# Side-chain changes in a minibinder against a bacterial DUF1643 protein

The site on this bacterial DUF1643 domain-containing protein poses a mixed chemical problem. Leucine and aromatic side chains lie along a helical surface beside lysines and a glutamate, so a binder must cover nonpolar groups while accommodating charges of both signs. Nothing here rests on binding measurements: the structures and outcomes are all computed.

Target sequence: MSATYTKIICKPLNDRNKRFLLGKQGKVEMLAIGLNPSKANEEKLDPTSRNIQKIANNNGCDGWWLVNLYPKRTSKPINLPKNPDSMLIQQNLLFIKDLLQDPKFKIIKVLCCWGNHIDDHLYLKLQSFKILESIKEYNLSLYCMGNTKSGNPFHPAPMSINRFLGGIDRLKLIPY

Starting binder, 64 residues: MTDAEADEAIDFFISRFESLGERGKQALKDLKRKHPKRFEEKLEENLPSISSDVKQALMDEFLS

Predicted complex (target, then binder):
Amino acid sequence: MSATYTKIICKPLNDRNKRFLLGKQGKVEMLAIGLNPSKANEEKLDPTSRNIQKIANNNGCDGWWLVNLYPKRTSKPINLPKNPDSMLIQQNLLFIKDLLQDPKFKIIKVLCCWGNHIDDHLYLKLQSFKILESIKEYNLSLYCMGNTKSGNPFHPAPMSINRFLGGIDRLKLIPY
Amino acid sequence: MTDAEADEAIDFFISRFESLGERGKQALKDLKRKHPKRFEEKLEENLPSISSDVKQALMDEFLS
Repeated sequence: MSATYTKIICKPLNDRNKRFLLGKQGKVEMLAIGLNPSKANEEKLDPTSRNIQKIANNNGCDGWWLVNLYPKRTSKPINLPKNPDSMLIQQNLLFIKDLLQDPKFKIIKVLCCWGNHIDDHLYLKLQSFKILESIKEYNLSLYCMGNTKSGNPFHPAPMSINRFLGGIDRLKLIPY
Repeated sequence: MTDAEADEAIDFFISRFESLGERGKQALKDLKRKHPKRFEEKLEENLPSISSDVKQALMDEFLS
């Protein structure tokens, strides 16, 4: 079941440097947790967010939300800083906690999909555990598309899905 | 990672050690490798507040 008329939501609007949230409201929603945002916004999805939408629709969710371990926009994860902006990382965690408490979000499944670049910085690993701990309080099931050789959940980029997971139509989510 | 950030991370993982999976144990090992003095100090600070089974598991994983 696909979302039919809900427009894409991006928060904050018109910010070239950060993104806390991208998604589409539905009656039944998937929350994806990525590494960091790239270029997608309310006007145009990118290949990664298009794949998240397809994965949600293929798994019984007509809405989806994308949050990230760190909210700084870059298309090259190697450009993520060695030392995080501590205000920004706290704002991101609080945003996610507030989202989980808000009853207008109808999340039933969580997709972990940050890929191997989580290993670039310990603060990314710490954020993954803090975010998942918050999610655990709501008894939500955690899924992934499989684990990389390094033990991390695969990223939803087209190359990752096509090369390692057999394409989006054959993709089956497994417990995280 | 600053000393204060390392301290927070070490406390986070030690306090949850009983429920850590292999990813969490590896993250704590990485913290010990990168911040050995902070790890030692925070381990000693946390030992009195954890159960003897958790304490033994931590010692088995990290002391040699």

Initially, binder helix 1 lies against target Leu126, Phe129, Lys130 and Glu133, while helix 2 reaches target Leu122, Lys125 and Tyr176. Each trial modifies the running best and is compared with it.

## The target-facing sides of helices 1 and 2

Trial 1 puts valine in place of Gly24, and the result is a large predicted loss. This helix 2 glycine only grazes target Phe129, and the valine variant has no reliable pose. A branched side chain may not fit here.

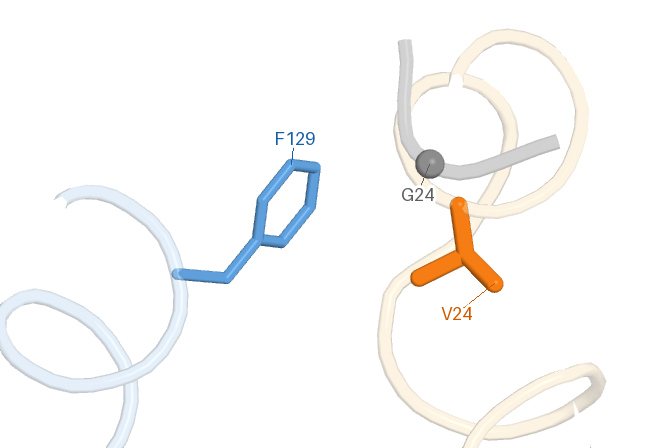
Valine in place of Gly24 near target Phe129, with the old residue gray, the new one orange and the target blue. These views use one predicted model apiece and draw its polar contacts as dashes; the text goes by what most predictions agree on, which may be fewer bonds.

Trial 2 combines asparagine in place of Arg16 with glutamate in place of Asp30, and computed binding goes down. Arg16 on helix 1 originally forms a salt bridge with target Glu133, as Asp30 on helix 2 does with target Lys125. Asparagine cannot supply the positive charge, but the pose is uncertain and this trial cannot separate the changes.

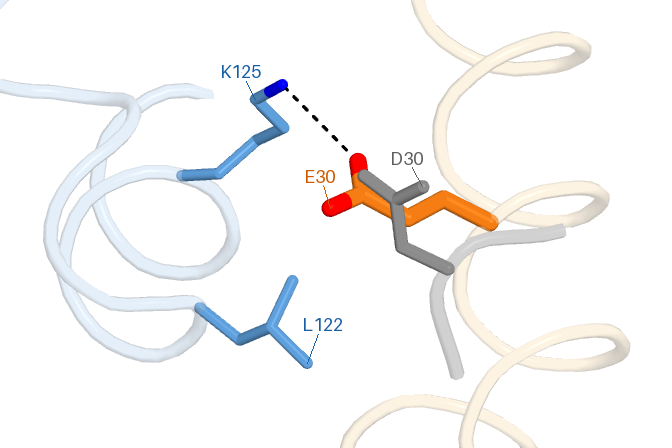
Glutamate in place of Asp30, with target Leu122 and Lys125.

With tyrosine in place of Phe13 and lysine in place of Arg16, trial 3 is expected to be a much weaker binder. Phe13 on helix 1 rests against target Leu126 and Phe129, where an added hydroxyl could be costly to bury. Lysine keeps the charge facing target Glu133 but shortens its reach. No dependable pose emerges, and either change could be responsible.

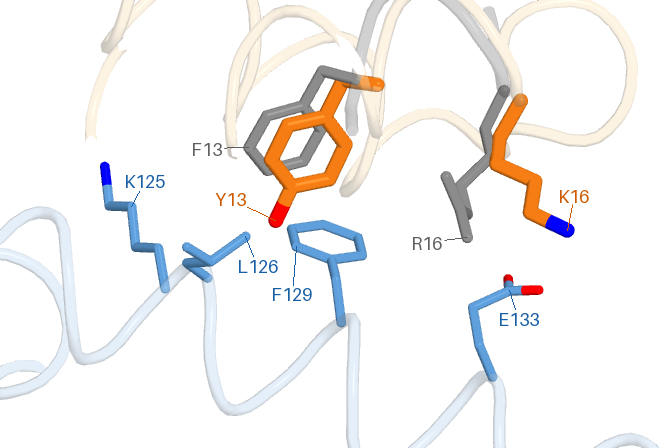
Tyrosine in place of Phe13 and lysine in place of Arg16, with target Lys125, Leu126, Phe129 and Glu133.

## Helix 2 beside target Leu122

Trial 4 tests glutamate in place of Asp30 alone, and predicted affinity increases. Glutamate keeps the salt bridge to target Lys125 and also lies against target Leu122, plausibly through its extra methylene. This design becomes the running best, and it suggests that the loss in trial 2 comes from replacing Arg16.

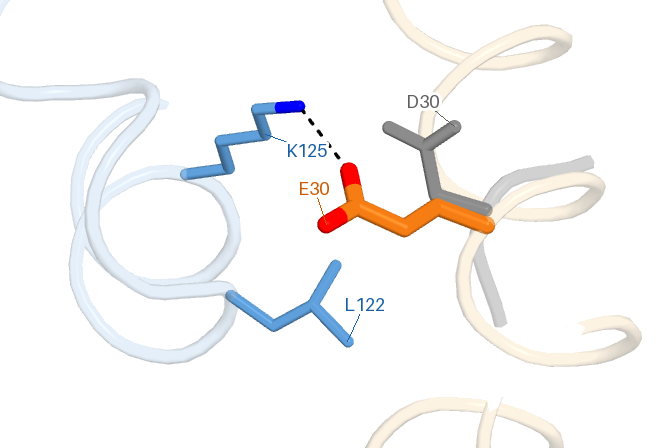
Glutamate in place of Asp30, beside target Leu122 and Lys125.

Methionine in place of Leu31, in trial 5, is predicted to be deleterious. Both side chains contact target Leu122, though flexible methionine may fit less snugly. Binder Arg23 also shifts from target Ser128 and Phe129 toward Asn147, Gly151 and Tyr176, so the cause need not be local.

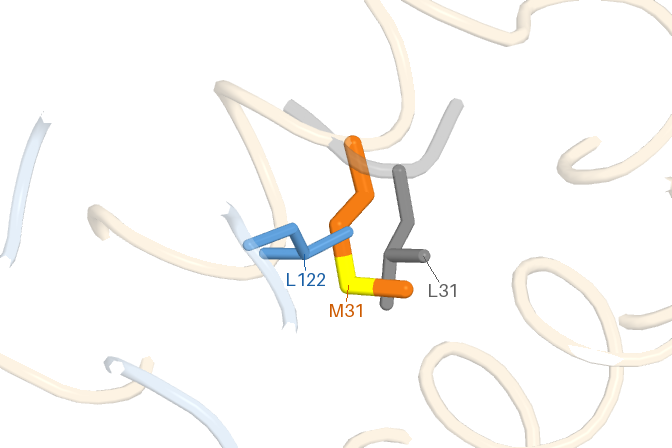
Methionine in place of Leu31, with target Leu122.

## The first turns of helix 1

Trial 6 introduces glutamine in place of Ala9, and computed binding goes down sharply. Alanine sits against target Leu126, a nonpolar contact that probably leaves little room for a longer, polar side chain. The variant cannot be placed with confidence.

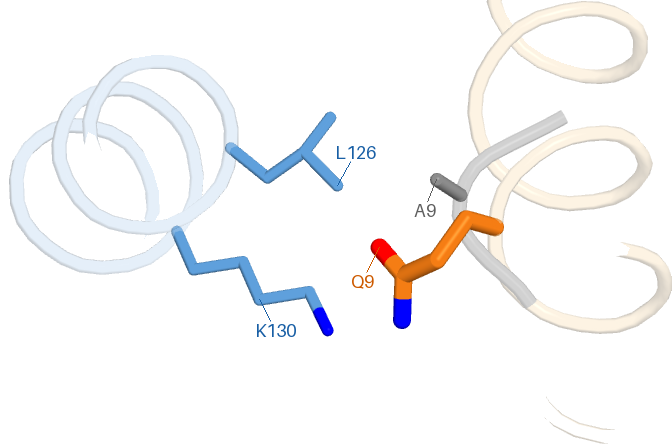
Glutamine in place of Ala9, with target Leu126 and Lys130.

In trial 7, serine in place of Glu5 is predicted to be neutral. Glutamate only brushes target Pro84 and Ser86, and serine only brushes target Leu122. Neighboring contacts rearrange without net benefit, so the running best keeps Glu5.

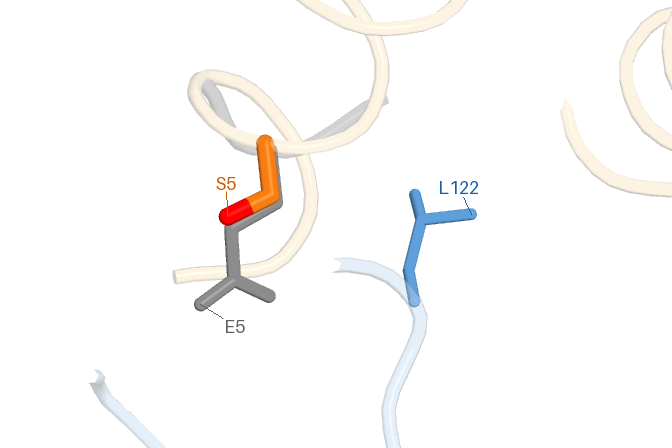
Serine in place of Glu5 near target Leu122, with the old binder laid onto the new pose.

## Around target Phe129

Trial 8 pairs leucine in place of Arg23 with tyrosine in place of Glu30, giving a large predicted loss. In the running best, Arg23 on helix 2 hydrogen-bonds to target Ser128 and Tyr176 and leans on Phe129. Leucine cannot make those hydrogen bonds, and tyrosine cannot replace the salt bridge to target Lys125. The pose is unreliable, and neither change can be singled out.

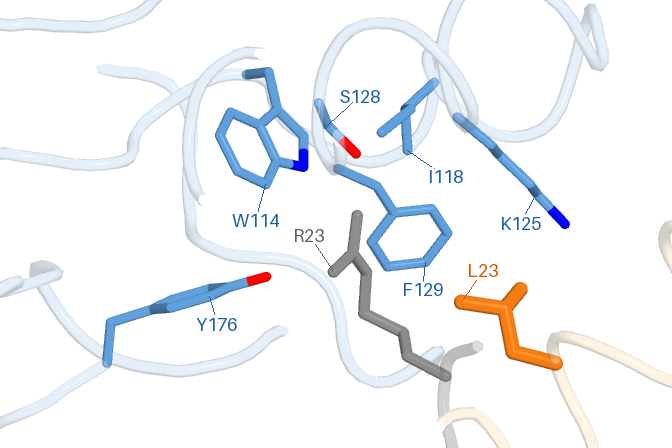
Leucine in place of Arg23, with target residues including Ser128, Phe129 and Tyr176.

For aspartate in place of Arg23, in trial 9, predicted affinity decreases. Aspartate still touches target Phe129 and forms a salt bridge with target Lys125, but binder Glu30 loses its own bridge to that lysine. The arginine's hydrogen bonds also disappear, so the new ion pair apparently does not repay its cost.

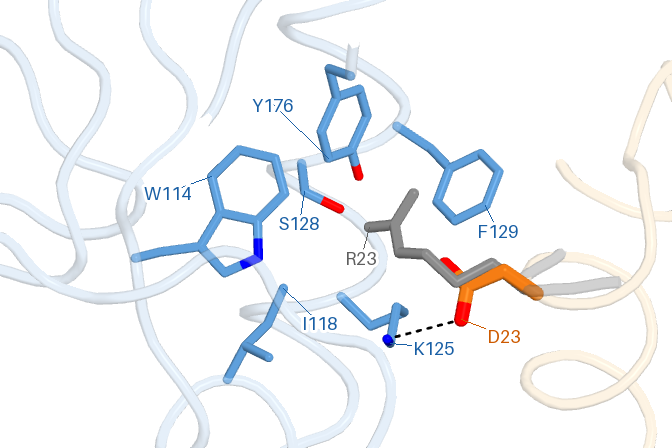
Aspartate in place of Arg23, with target residues including Lys125, Ser128, Phe129 and Tyr176.

Trial 10, with leucine in place of Phe12, is expected to be a far weaker binder. This helix 1 ring spans target Leu126, Phe129, Lys130 and Glu133. Leucine is also hydrophobic but probably cannot cover the same area, and no trustworthy pose results.

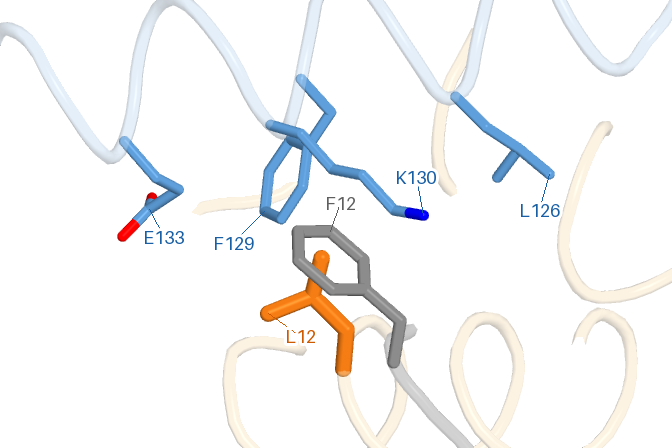
Leucine in place of Phe12, with target Leu126, Phe129, Lys130 and Glu133.

## The N-terminus and helix 1

Trial 11 places aspartate in place of Met1, for a predicted gain. Methionine, in the terminal loop, contacts target Leu122 and Tyr123 and makes a backbone hydrogen bond to Asn83. Aspartate retains only the Leu122 contact. Binder Glu8 and Ala9 settle onto target Leu126 and Leu122, respectively, but they also do so in trial 7, so the contacts leave the gain unexplained. Asp1 is carried forward.

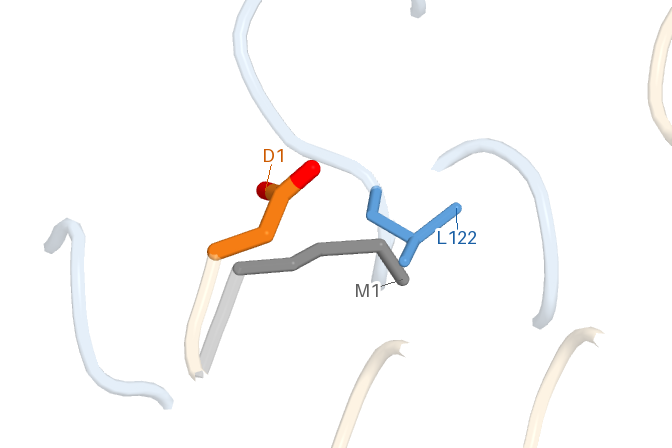
Aspartate in place of Met1 near target Leu122, with the old binder laid onto the new pose.

Computed binding goes down in trial 12, which has isoleucine in place of Phe13. Both residues contact target Phe129, but binder Phe12 loses its contact with target Glu133. A flat, nonpolar ring may support this cluster better than a branched chain does.

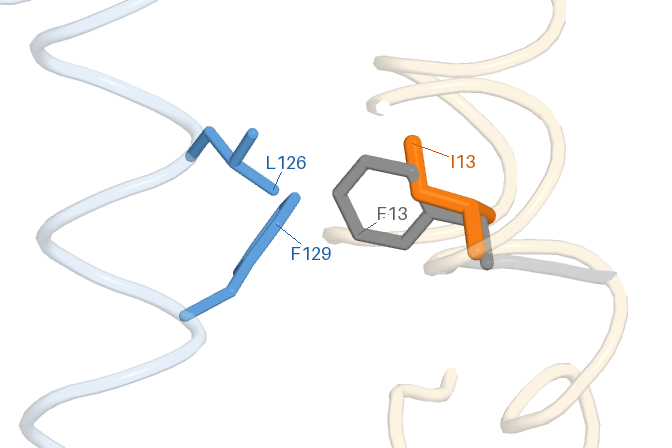
Isoleucine in place of Phe13, with target Leu126 and Phe129.

Asparagine in place of Arg16, tested alone in trial 13, is predicted to be strongly deleterious. The short, neutral amide scarcely reaches target Glu133, and the salt bridge is gone. Binder Phe12 also loses touch with that glutamate, and a new backbone hydrogen bond between binder Ser19 and target Lys136 does not appear to compensate.

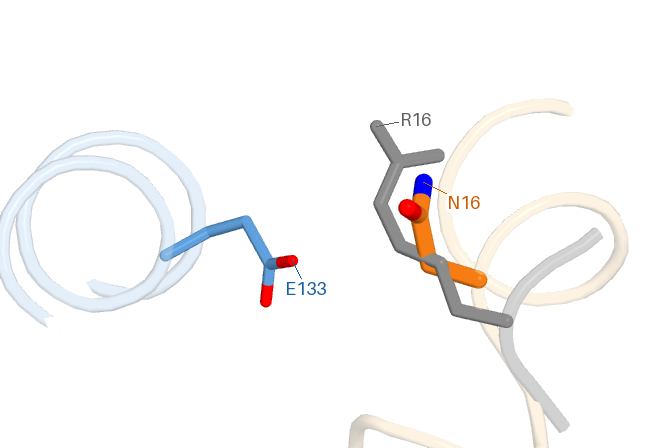
Asparagine in place of Arg16, with target Glu133.

Trial 14 combines isoleucine in place of Glu5 with tyrosine in place of Ile10, and predicted affinity increases. Where glutamate makes only glancing contacts, isoleucine nestles against target Pro84, Leu122 and Tyr123, a patch suited to a nonpolar side chain. Binder Leu20 also gains contact with target Phe129. Position 10 has no persistent target contact before or after, so Ile5 is the likelier contributor, although no trial isolates it. Both changes enter the running best.

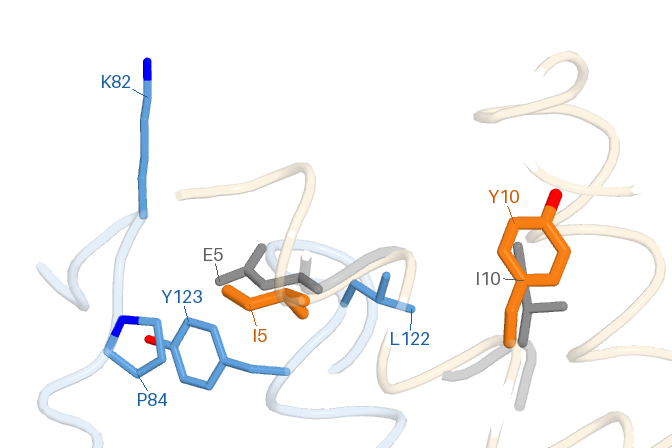
Isoleucine in place of Glu5 and tyrosine in place of Ile10, with target Lys82, Pro84, Leu122 and Tyr123.

Serine in place of Arg16 gives a predicted loss in trial 15. Like asparagine, serine hardly touches target Glu133 and cannot pair with its charge, which again points to the value of the salt bridge.

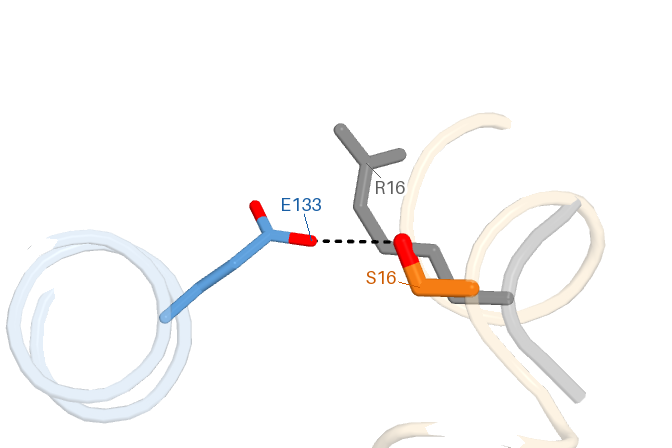
Serine in place of Arg16, with target Glu133.

## Helix 4, the terminal loop and helix 2

In trial 16, isoleucine in place of Val54 leaves computed binding essentially unchanged. Neither residue at this helix 4 position makes lasting contact with the target, and the running best keeps valine.

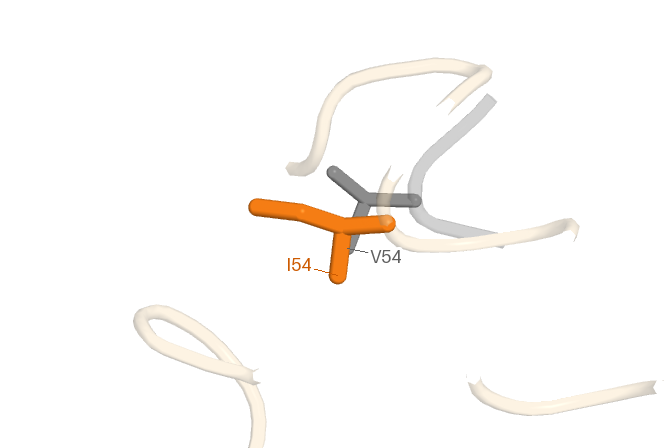
Isoleucine in place of Val54, with no target residue close enough to draw.

Trial 17 has glycine in place of Asp1 and asparagine in place of Ala27, and is expected to be a weaker binder. Asp1 by now has no stable target contact; glycine skims target Asn83, to which binder Thr2 gains a backbone hydrogen bond. On helix 2, asparagine keeps alanine's contact with target Phe129 but brings a polar amide against the ring. That mismatch or a looser terminus could explain the loss.

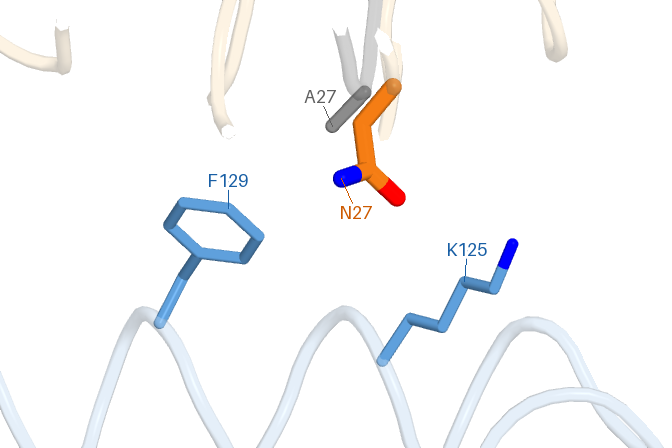
Asparagine in place of Ala27, with target Lys125 and Phe129.

## The resulting interface

The best design overall comes from trial 14 and carries Asp1, Ile5, Tyr10 and Glu30. It is predicted to be a much stronger binder than the starting design, and its interface is modelled with confidence.

Final binder: DTDAIADEAYDFFISRFESLGERGKQALKELKRKHPKRFEEKLEENLPSISSDVKQALMDEFLS

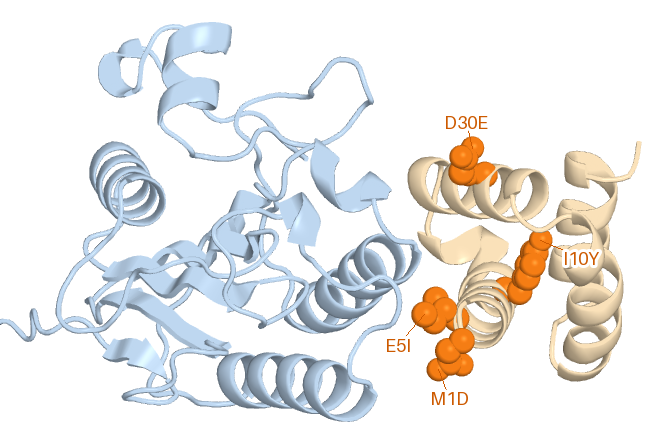
The final complex, with the target pale blue, the binder pale orange and side chains that differ from the start shown as orange spheres.

The predictions favor a nonpolar center built around target Leu122, Leu126 and Phe129. On the binder, this means phenylalanine at positions 12 and 13, leucine at 31, and small residues at 9, 24 and probably 27. Isoleucine at 5, tested only alongside Tyr10, extends the coverage to target Pro84 and Tyr123.

Around that center, the predictions favor long, charged side chains. Binder Arg16 pairs with target Glu133, and Arg23 lies against target Phe129 and Tyr176. Binder Glu8 pairs with target Lys130, though it is never varied. Glutamate at 30 and aspartate at 1 are also preferred, although neither holds a steady contact in the final model.

The changes to avoid, according to the predictions, are added bulk at 9 or 24, aliphatic replacements for either phenylalanine, a short neutral residue at 16, and an aspartate at 23 that competes for target Lys125.